The site on this nitrogen regulatory protein of the P-II family, from Bacteroidota, posed a mixed chemical problem. Its largely helical surface interleaves acidic and basic side chains with hydrophobic ones, so a binder must cover nonpolar patches without burying unpaired charges.

Target sequence: MKAIFIAFNQAYNEEIVDLLQKRGQRGYTKWEDIAGRGTFYGEPHLGNHAWPTQNHAIFAAVPDEVVPVIMADLRMTDEAHPDLGLRAYVLNIEQSY

Starting antibody Fv: VH: QVQLQESGPGLVKPSETLSLTCTVSGFSVKYDLIHWVRQAPGKGLEWLGVIFDSGATFYNTPFTSRLTISVDTSKNQFSLKLSSVTAADTAVYYCARERGLDDYHWGQGTLVTVSS VL: EIVLTQSPDFQSVTPKEKVTITCRASQSVGKWLHWYQQKPDQSPKLLIKHATTLESGIPSRFSGSGSGTDFTLTINSLEAEDAATYYCQQDYGVPWTFGQGTKLEIK

The predicted pose of the binder on its target:
Amino acid sequence: MKAIFIAFNQAYNEEIVDLLQKRGQRGYTKWEDIAGRGTFYGEPHLGNHAWPTQNHAIFAAVPDEVVPVIMADLRMTDEAHPDLGLRAYVLNIEQSY
Amino acid sequence: QVQLQESGPGLVKPSETLSLTCTVSGFSVKYDLIHWVRQAPGKGLEWLGVIFDSGATFYNTPFTSRLTISVDTSKNQFSLKLSSVTAADTAVYYCARERGLDDYHWGQGTLVTVSS
Amino acid sequence: EIVLTQSPDFQSVTPKEKVTITCRASQSVGKWLHWYQQKPDQSPKLLIKHATTLESGIPSRFSGSGSGTDFTLTINSLEAEDAATYYCQQDYGVPWTFGQGTKLEIK
């Protein structure tokens, strides 16, 4: 099992959740309306935080074998939607309950 | 209009290596998953494995010692090699493209017969 | 491994009747179950994706239902051209698995 952490524009929540569920998501924790460091260069929307840049973040445990396909699916979605603001991290899980 | 075409020798001798190619046309293979599935005459469908555009692979457990799937992205070609074949490996072999959540395309299939 | 069990294995049916084929998964696959039709010497043809979504170009007499572990393919008014073998397939995660198939014949 690996952990995946994904931060993205909240408007794409259903697409991201469907992608994870298809690829073996067993459950997830979601944060809504987070202020992000996802775009801390160029046009930092952090300066426009009254701006509806409402990110969500999802943390999920996924099977090791699906990680490459999840990352490919995420990159495809990000390229199709310039405003997605996607950040994704894959982490080893040392211990879990 | 994605098209997949399997190609290979048709006849393979026992103990030799079966070698097939799947050529994808119509779109780039970027982000594609290419699955290989076979069907013995009169039998059901059997999943063999998958390759990602990155070259990462997953094989069905019974085939892990004999199966190699590879990709040449410059040619939009995917290859399957199955070593040490027997009559039990006689089947129609399909490649199938999976892209995203809802895009599935199958090739026409190619029959491979394992016989002396 | 997720095992898919179809029922029945074989059915002989009269044209215009309703046909129901079931698929049971050994563990939940959510909505990630698909239905295929295969005629002799042809590749499998996708009918229903994501349990309920009709693939483009497929006649509306075909429908799918279910989620989780129990799924159904329905042909509401069978036509002669529907004689074929039907397979369910799941792609929850990476490995695909297929049901053993249901052969429909026309009386």
């Amino acid at each position: 099992m690996k952990a995946i952490f994904i931060a993205f524009n909240q408007a794409y929540n259903e697409e991201i959740v469907d992608l994870l569920q298809k690829r073996g998501q067993r459950g997830y924790t979601k944060w809504e309306d987070i202020a992000g460091r996802g775009t801390f260069y160029g046009e930092p929307h952090l300066g426009n935080h009254a701006w509806p840049t409402q990110n969500h973040a999802i943390f999920a445990a996924v099977p090791d074998e699906v990680v490459p396909v999840i990352m490919a699916d995420l990159r495809m979605t990000d390229e199709a939607h310039p405003d997605l603001g996607l950040r994704a991290y894959v982490l080893n899980i040392e211990q879990s309950y | 209009q994605v098209q997949l075409q399997e190609s290979g020798p048709g006849l393979v001798k026992p103990s030799e290596t079966l070698s097939l190619t799947c050529t994808v046309s119509g779109f780039s293979v970027k982000y594609d998953l290419i699955h290989w599935v076979r069907q013995a005459p009169g039998k059901g469908l059997e999943w063999l494995g998958v390759i990602f555009d990155s070259g990462a692979t997953f094989y069905n457990t019974p085939f892990t010692s004999r199966l190699t799937i590879s990709v040449d992205t410059s040619k939009n070609q995917f290859s399957l090699k199955l070593s040490s074949v027997t009559a039990a490996d006689t089947a129609v072999y399909y490649c199938a493209r999976e892209r995203g959540l809802d895009d599935y395309h199958w090739g026409q299939g190619t029959l491979v017969t394992v016989s002396s | 491994e997720i095992v898919l069990t179809q029922s029945p294995d074989f059915q002989s049916v009269t044209p215009k009747e309703k046909v129901t084929i079931t698929c049971r998964a050994s563990q939940s696959v959510g909505k990630w179950l698909h239905w295929y039709q295969q005629k002799p010497d042809q590749s499998p043809k996708l009918l229903i994706k994501h349990a309920t979504t009709l693939e483009s170009g497929i006649p509306s007499r075909f429908s799918g239902s279910g989620s989780g572990t129990d799924f159904t393919l329905t042909i509401n008014s069978l036509e002669a051209e529907d004689a074929a073998t039907y397979y369910c397939q799941q792609d929850y995660g990476v490995p695909w698995t297929f049901g053993q198939g249901t052969k429909l014949e026309i009386k």

Numbering is sequential along each chain, not by an antibody scheme. All structures and binding outcomes here are predictions, with no experimental measurements behind them.

## Mutant 1

Light-chain Trp32 to His was paired with light-chain Val94 to Phe. The tryptophan had covered target Asp18, Gln21 and Lys22, and the valine had touched target Val66. The predicted binding call was a large loss. No reliable complex emerged, and neither swap could be blamed alone.

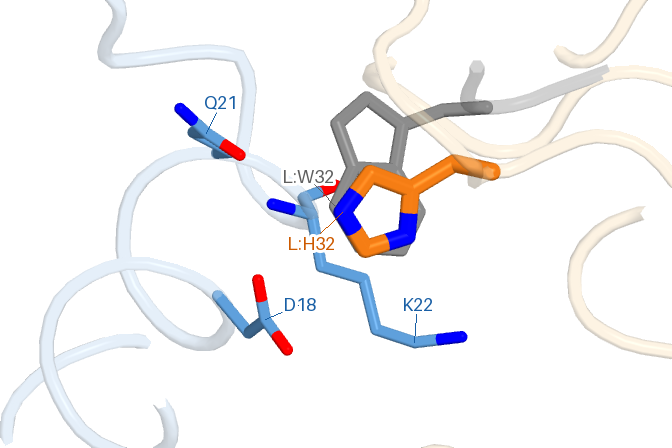
Light-chain Trp32 to His beside target Asp18, Gln21 and Lys22, with the old side chain gray, the new one orange and target residues blue. In every panel, a dashed line is a polar contact in that particular model; the text goes by what most predictions agree on, which may be fewer bonds.

## Mutant 2

Heavy-chain Leu101 to Trp replaced a residue that lay against target Asp18, Leu19 and Lys22, its backbone hydrogen-bonded to that lysine. This swap sharply weakened predicted affinity. The binder could not be placed with confidence, perhaps because the indole was too bulky for the space leucine had filled.

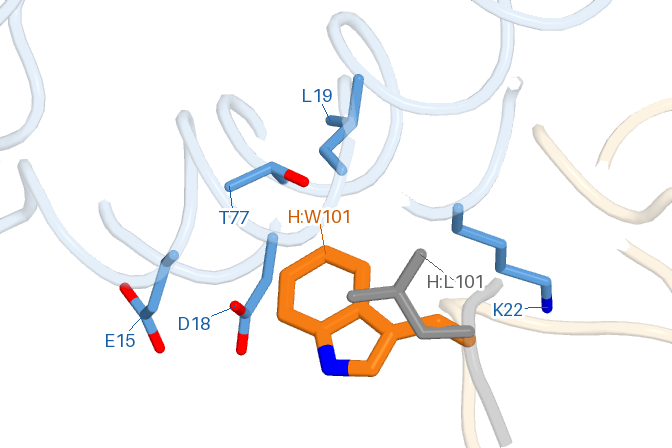
Heavy-chain Leu101 to Trp near target Asp18, Leu19 and Lys22.

## Mutant 3

Heavy-chain Leu33 to Tyr came with light-chain Gly93 to Ile. The leucine had touched target Val69, while the glycine shared a backbone-to-backbone hydrogen bond with target Lys22. Upon these swaps, the complex was predicted to form far less readily. Its geometry was uncertain, though either larger side chain might have crowded the interface.

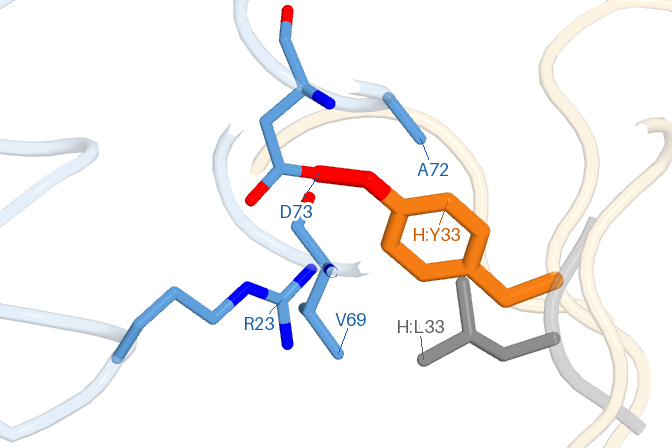
Heavy-chain Leu33 to Tyr near target Arg23, Val69, Ala72 and Asp73.

## Mutant 4

Light-chain Asp91 to Ser and Gly93 to Tyr altered two partners of target Lys22, which had held it by a salt bridge and a backbone hydrogen bond, respectively. Introduced into the baseline, the pair severely impaired modelled binding. No dependable arrangement was found. Lost charge pairing, added bulk at the glycine, or both could have been responsible.

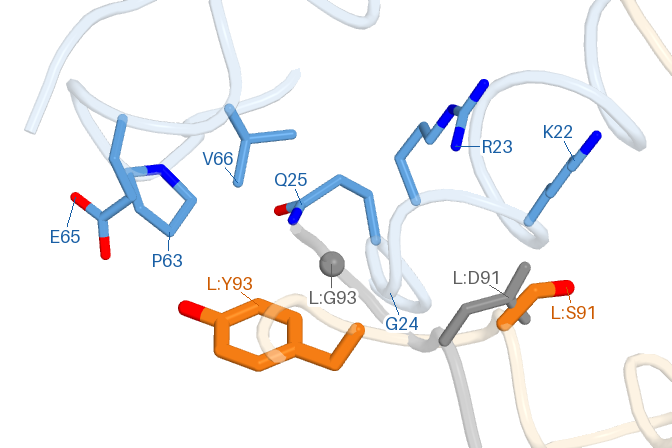
Light-chain Asp91 to Ser and Gly93 to Tyr near target Lys22, Arg23 and Gly24.

## Mutant 5

Heavy-chain Asp102 to Trp accompanied light-chain Trp32 to Thr. The aspartate had no lasting target contact, whereas the original tryptophan spanned target Asp18, Gln21 and Lys22. This binder was a far weaker predicted hit than the baseline, and its position was unresolved. A second loss involving light-chain Trp32 suggested that its broad ring mattered, although both mutants carried another swap.

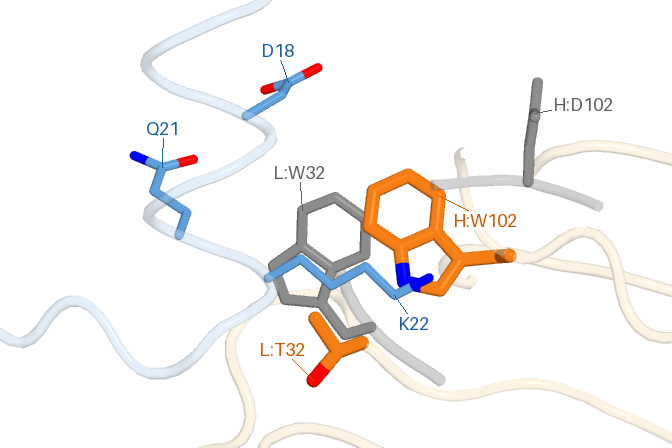
Light-chain Trp32 to Thr and heavy-chain Asp102 to Trp, overlaid on the earlier design's pose, with target Asp18, Gln21 and Lys22.

## Mutant 6

Heavy-chain Phe58 to Val was combined with light-chain Gly30 to Tyr. The phenylalanine had rested against target Glu65, and the glycine had made no consistent contact. With these swaps, the binder was expected to bind more readily, and it became the baseline.

Heavy-chain Val58 found no steady partner, but light-chain Tyr30 reached target Gln21. That glutamine also gained a hydrogen bond from light-chain Trp32 and contact with light-chain Tyr92. Surrounding it with aromatic residues plausibly outweighed the lost heavy-chain contact, though the swaps were not separated here.

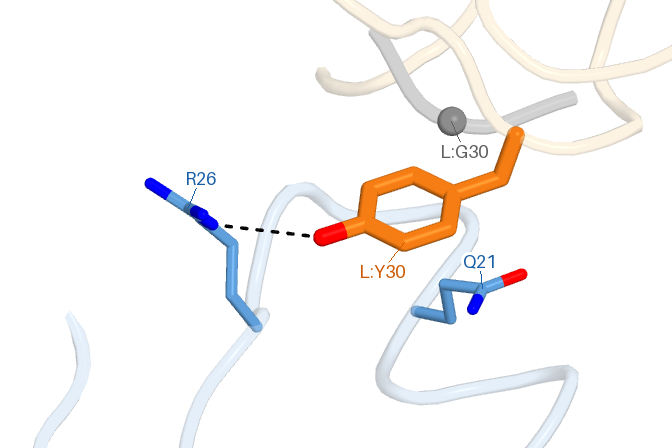
Light-chain Gly30 to Tyr beside target Gln21 and Arg26.

## Mutant 7

The heavy-chain swaps were Phe52 to Leu and Leu101 to Ile. The phenylalanine had touched target Val69, and the leucine target Asp18, Leu19 and Lys22. The computed binding call was a gain, and both were carried forward.

Heavy-chain Leu52 now met target Pro68 and Ala72. Heavy-chain Ile101 gave up target Asp18 but kept the other contacts, including the backbone hydrogen bond, while heavy-chain Gly100 lost its own bond to target Lys22. A better nonpolar fit at either position may explain the gain.

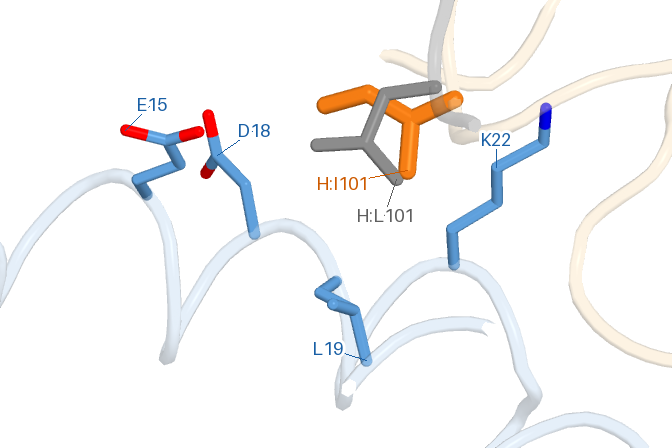
Heavy-chain Leu101 to Ile near target Asp18, Leu19 and Lys22.

## Mutant 8

The light-chain swaps were Gly93 to Glu and Val94 to Arg. The glycine had bonded to the backbone of target Lys22, and the valine by now only grazed target Glu65 and Val66. The pair greatly weakened predicted affinity.

The new glutamate lost the backbone bond, and the new arginine sat near target Arg23, suggesting repulsion. Heavy-chain contacts shifted too, with Ala56 leaving target Pro68 and Val58 leaving target Glu65.

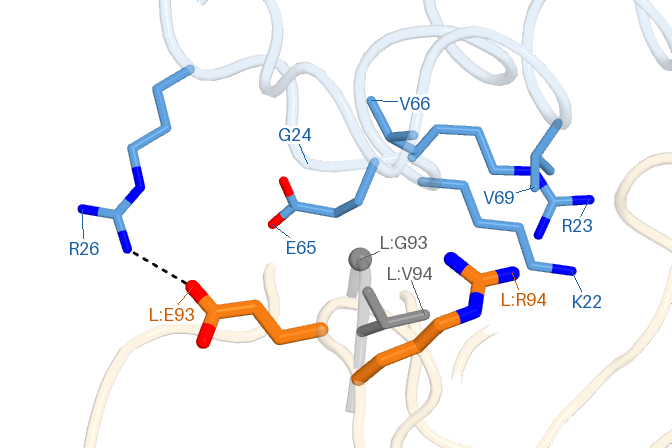
Light-chain Gly93 to Glu and Val94 to Arg near target Lys22, Arg23, Glu65 and Val66.

## Mutant 9

Light-chain Trp32 to Lys replaced the ring that covered target Asp18, Gln21 and Lys22 and hydrogen-bonded to the glutamine. Upon this swap, the complex was expected to form much less readily. No trustworthy placement remained. Like histidine and threonine, lysine probably could not supply the indole's broad surface, and here no second swap shared the blame.

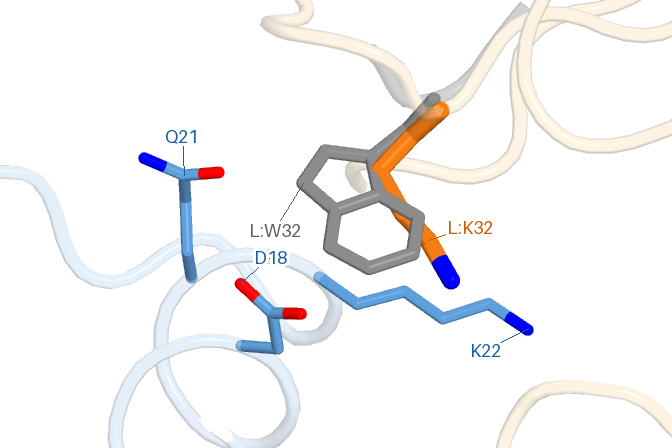
Light-chain Trp32 to Lys, overlaid on the earlier design's pose, with target Asp18, Gln21 and Lys22.

## Mutant 10

Heavy-chain Glu98 to Gln came with heavy-chain Ile101 to Leu. The glutamate had formed salt bridges with target Lys22 and Arg23, and the isoleucine lay against target Leu19 and Lys22. Placed in the baseline, the swaps strongly impaired modelled binding.

The glutamine merely brushed the two basic residues, while the leucine recovered its earlier contacts. The missing negative charge was therefore the likelier cause, although it was not tested alone.

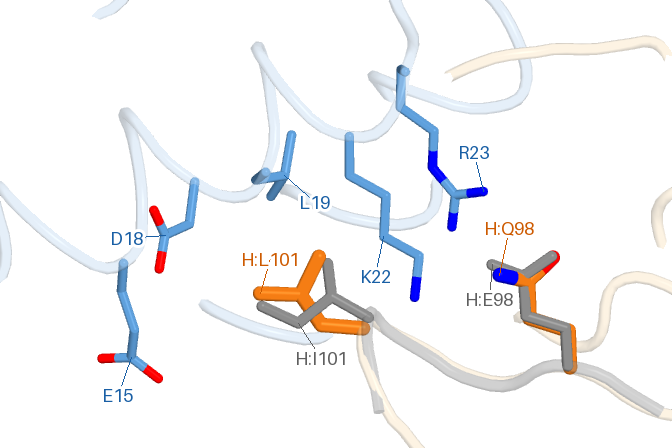
Heavy-chain Glu98 to Gln and Ile101 to Leu near target Asp18, Leu19, Lys22 and Arg23.

## Mutant 11

The heavy-chain swaps were Tyr31 to Trp and Leu33 to Arg. The tyrosine had stretched across target Ala72, Arg75, Met76 and Glu79, hydrogen-bonding to the last, and the leucine had touched target Val69. This binder was a much weaker computed hit than the baseline.

The tryptophan retained only target Met76 and Glu79. The arginine gained a salt bridge to target Asp73 and a hydrogen bond to the target Val69 backbone, but approached target Arg23. Repulsion and lost packing, including at target Pro68, probably outweighed the new bonds.

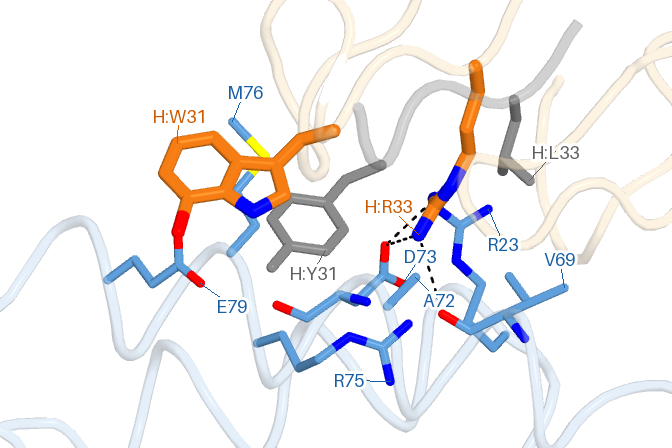
Heavy-chain Tyr31 to Trp and Leu33 to Arg near target Arg23, Val69, Asp73, Met76 and Glu79.

## Mutant 12

Heavy-chain Glu98 to Asp was paired with light-chain Val94 to Ala. The glutamate had bridged target Lys22 and Arg23, while the valine skimmed target Glu65 and Val66. The binder was now predicted to bind far less readily, and no clear binding geometry emerged. Aspartate kept the charge but may have lacked the reach, though the alanine could also have contributed.

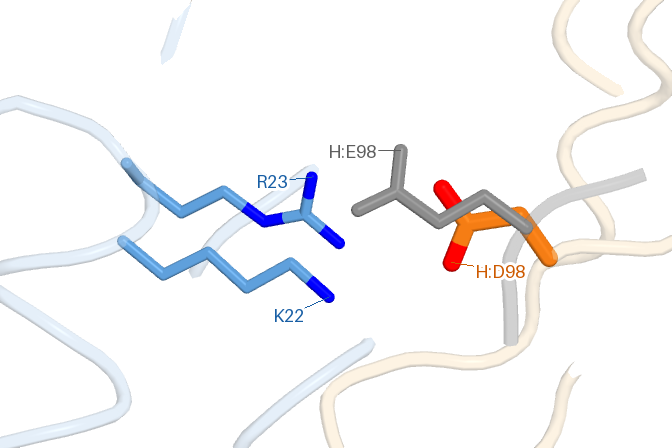
Heavy-chain Glu98 to Asp beside target Lys22 and Arg23.

## Mutant 13

Heavy-chain Val58 to Phe returned this position to its starting residue. In the current baseline, the valine touched target Glu65. The predicted binding call was a gain, and the swap was kept.

The ring reached both target Glu65 and Val69. Light-chain Val94 also met target Val69, and heavy-chain Gly100 regained its backbone bond to target Lys22. Phenylalanine seemed to fill this edge better, suggesting that light-chain Tyr30 had driven the gain in mutant 6.

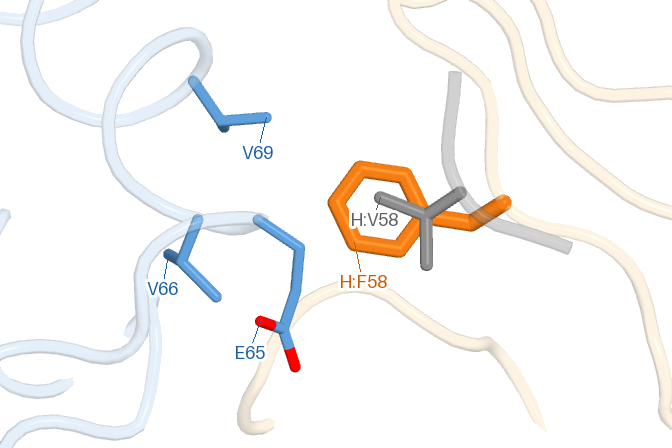
Heavy-chain Val58 to Phe beside target Glu65, Val66 and Val69.

## Mutant 14

Heavy-chain Glu98 to Gln was combined with heavy-chain Ile101 to Tyr. The glutamate had paired with target Lys22 and Arg23, and the isoleucine had contacted target Leu19 and Lys22. Together the swaps greatly weakened computed affinity. No convincing complex was obtained, but the loss fitted earlier hints that position 98 needed its charge and position 101 had little room for a ring.

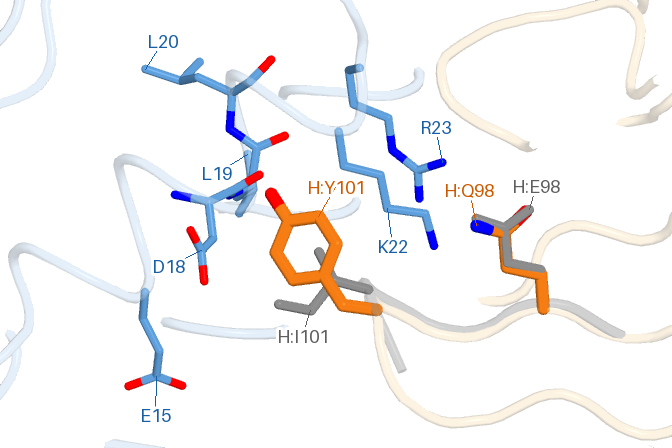
Heavy-chain Glu98 to Gln and Ile101 to Tyr, overlaid on the earlier design's pose, with target Leu19, Lys22 and Arg23.

## Mutant 15

The heavy-chain swaps were Tyr31 to Lys and Gly100 to Lys. The tyrosine had covered target Ala72, Arg75, Met76 and Glu79, and the glycine backbone had bonded to target Lys22 and Arg23. Upon these swaps, the complex was predicted to form far less readily.

Heavy-chain Lys31 touched only target Arg75 and Glu79, and heavy-chain Lys100 scarcely reached target Met76. Heavy-chain Asp53 gained a salt bridge to target Arg75, while heavy-chain Lys30 lost its bridge to target Glu79. The binder appeared to have shifted, and the new contacts probably failed to offset the lost hydrogen bonds and packing.

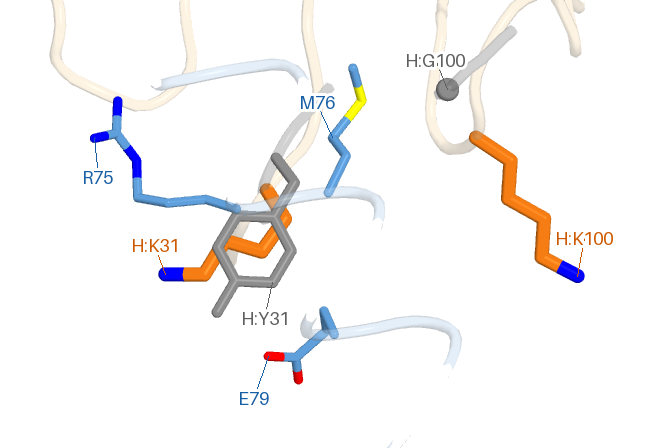
Heavy-chain Tyr31 to Lys and Gly100 to Lys, with the old binder overlaid on the new pose, near target Arg75, Met76 and Glu79.

## The best design and what the predictions favor

Mutant 13 ranked best overall: VH: QVQLQESGPGLVKPSETLSLTCTVSGFSVKYDLIHWVRQAPGKGLEWLGVILDSGATFYNTPFTSRLTISVDTSKNQFSLKLSSVTAADTAVYYCARERGIDDYHWGQGTLVTVSS VL: EIVLTQSPDFQSVTPKEKVTITCRASQSVYKWLHWYQQKPDQSPKLLIKHATTLESGIPSRFSGSGSGTDFTLTINSLEAEDAATYYCQQDYGVPWTFGQGTKLEIK

It differed from the start by light-chain Gly30 to Tyr and heavy-chain Phe52 to Leu and Leu101 to Ile. Its predicted binding was far better, and its interface was modelled with confidence.

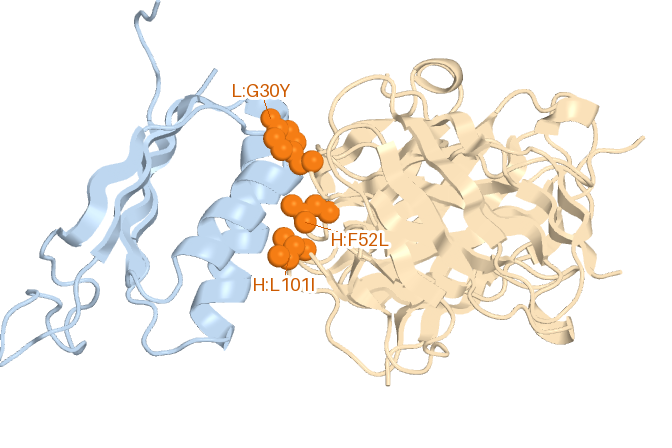
The final complex, with the target pale blue, the binder pale orange and side chains that differ from the start as orange spheres.

The predictions favor a binder centred on target Lys22 and Arg23. Heavy-chain Glu98 and light-chain Asp91 supply negative charge, while heavy-chain Gly100 and light-chain Gly93 offer backbone hydrogen bonds. Aromatic side chains suit the flanks: light-chain Tyr30, Trp32 and Tyr92 around target Gln21, heavy-chain Tyr31 across target Met76 and its neighbours, and heavy-chain Phe58 against target Glu65 and Val69. Medium-sized aliphatic residues suit the nonpolar patches, with heavy-chain Leu33 on target Val69, heavy-chain Leu52 on target Pro68 and Ala72, and heavy-chain Ile101 on target Leu19.

The predictions most clearly disfavor lysine at light-chain 32 and tryptophan at heavy-chain 101. Paired swaps also caution against shortening or neutralizing heavy-chain Glu98, enlarging either hydrogen-bonded glycine, or placing positive charge beside target Arg23.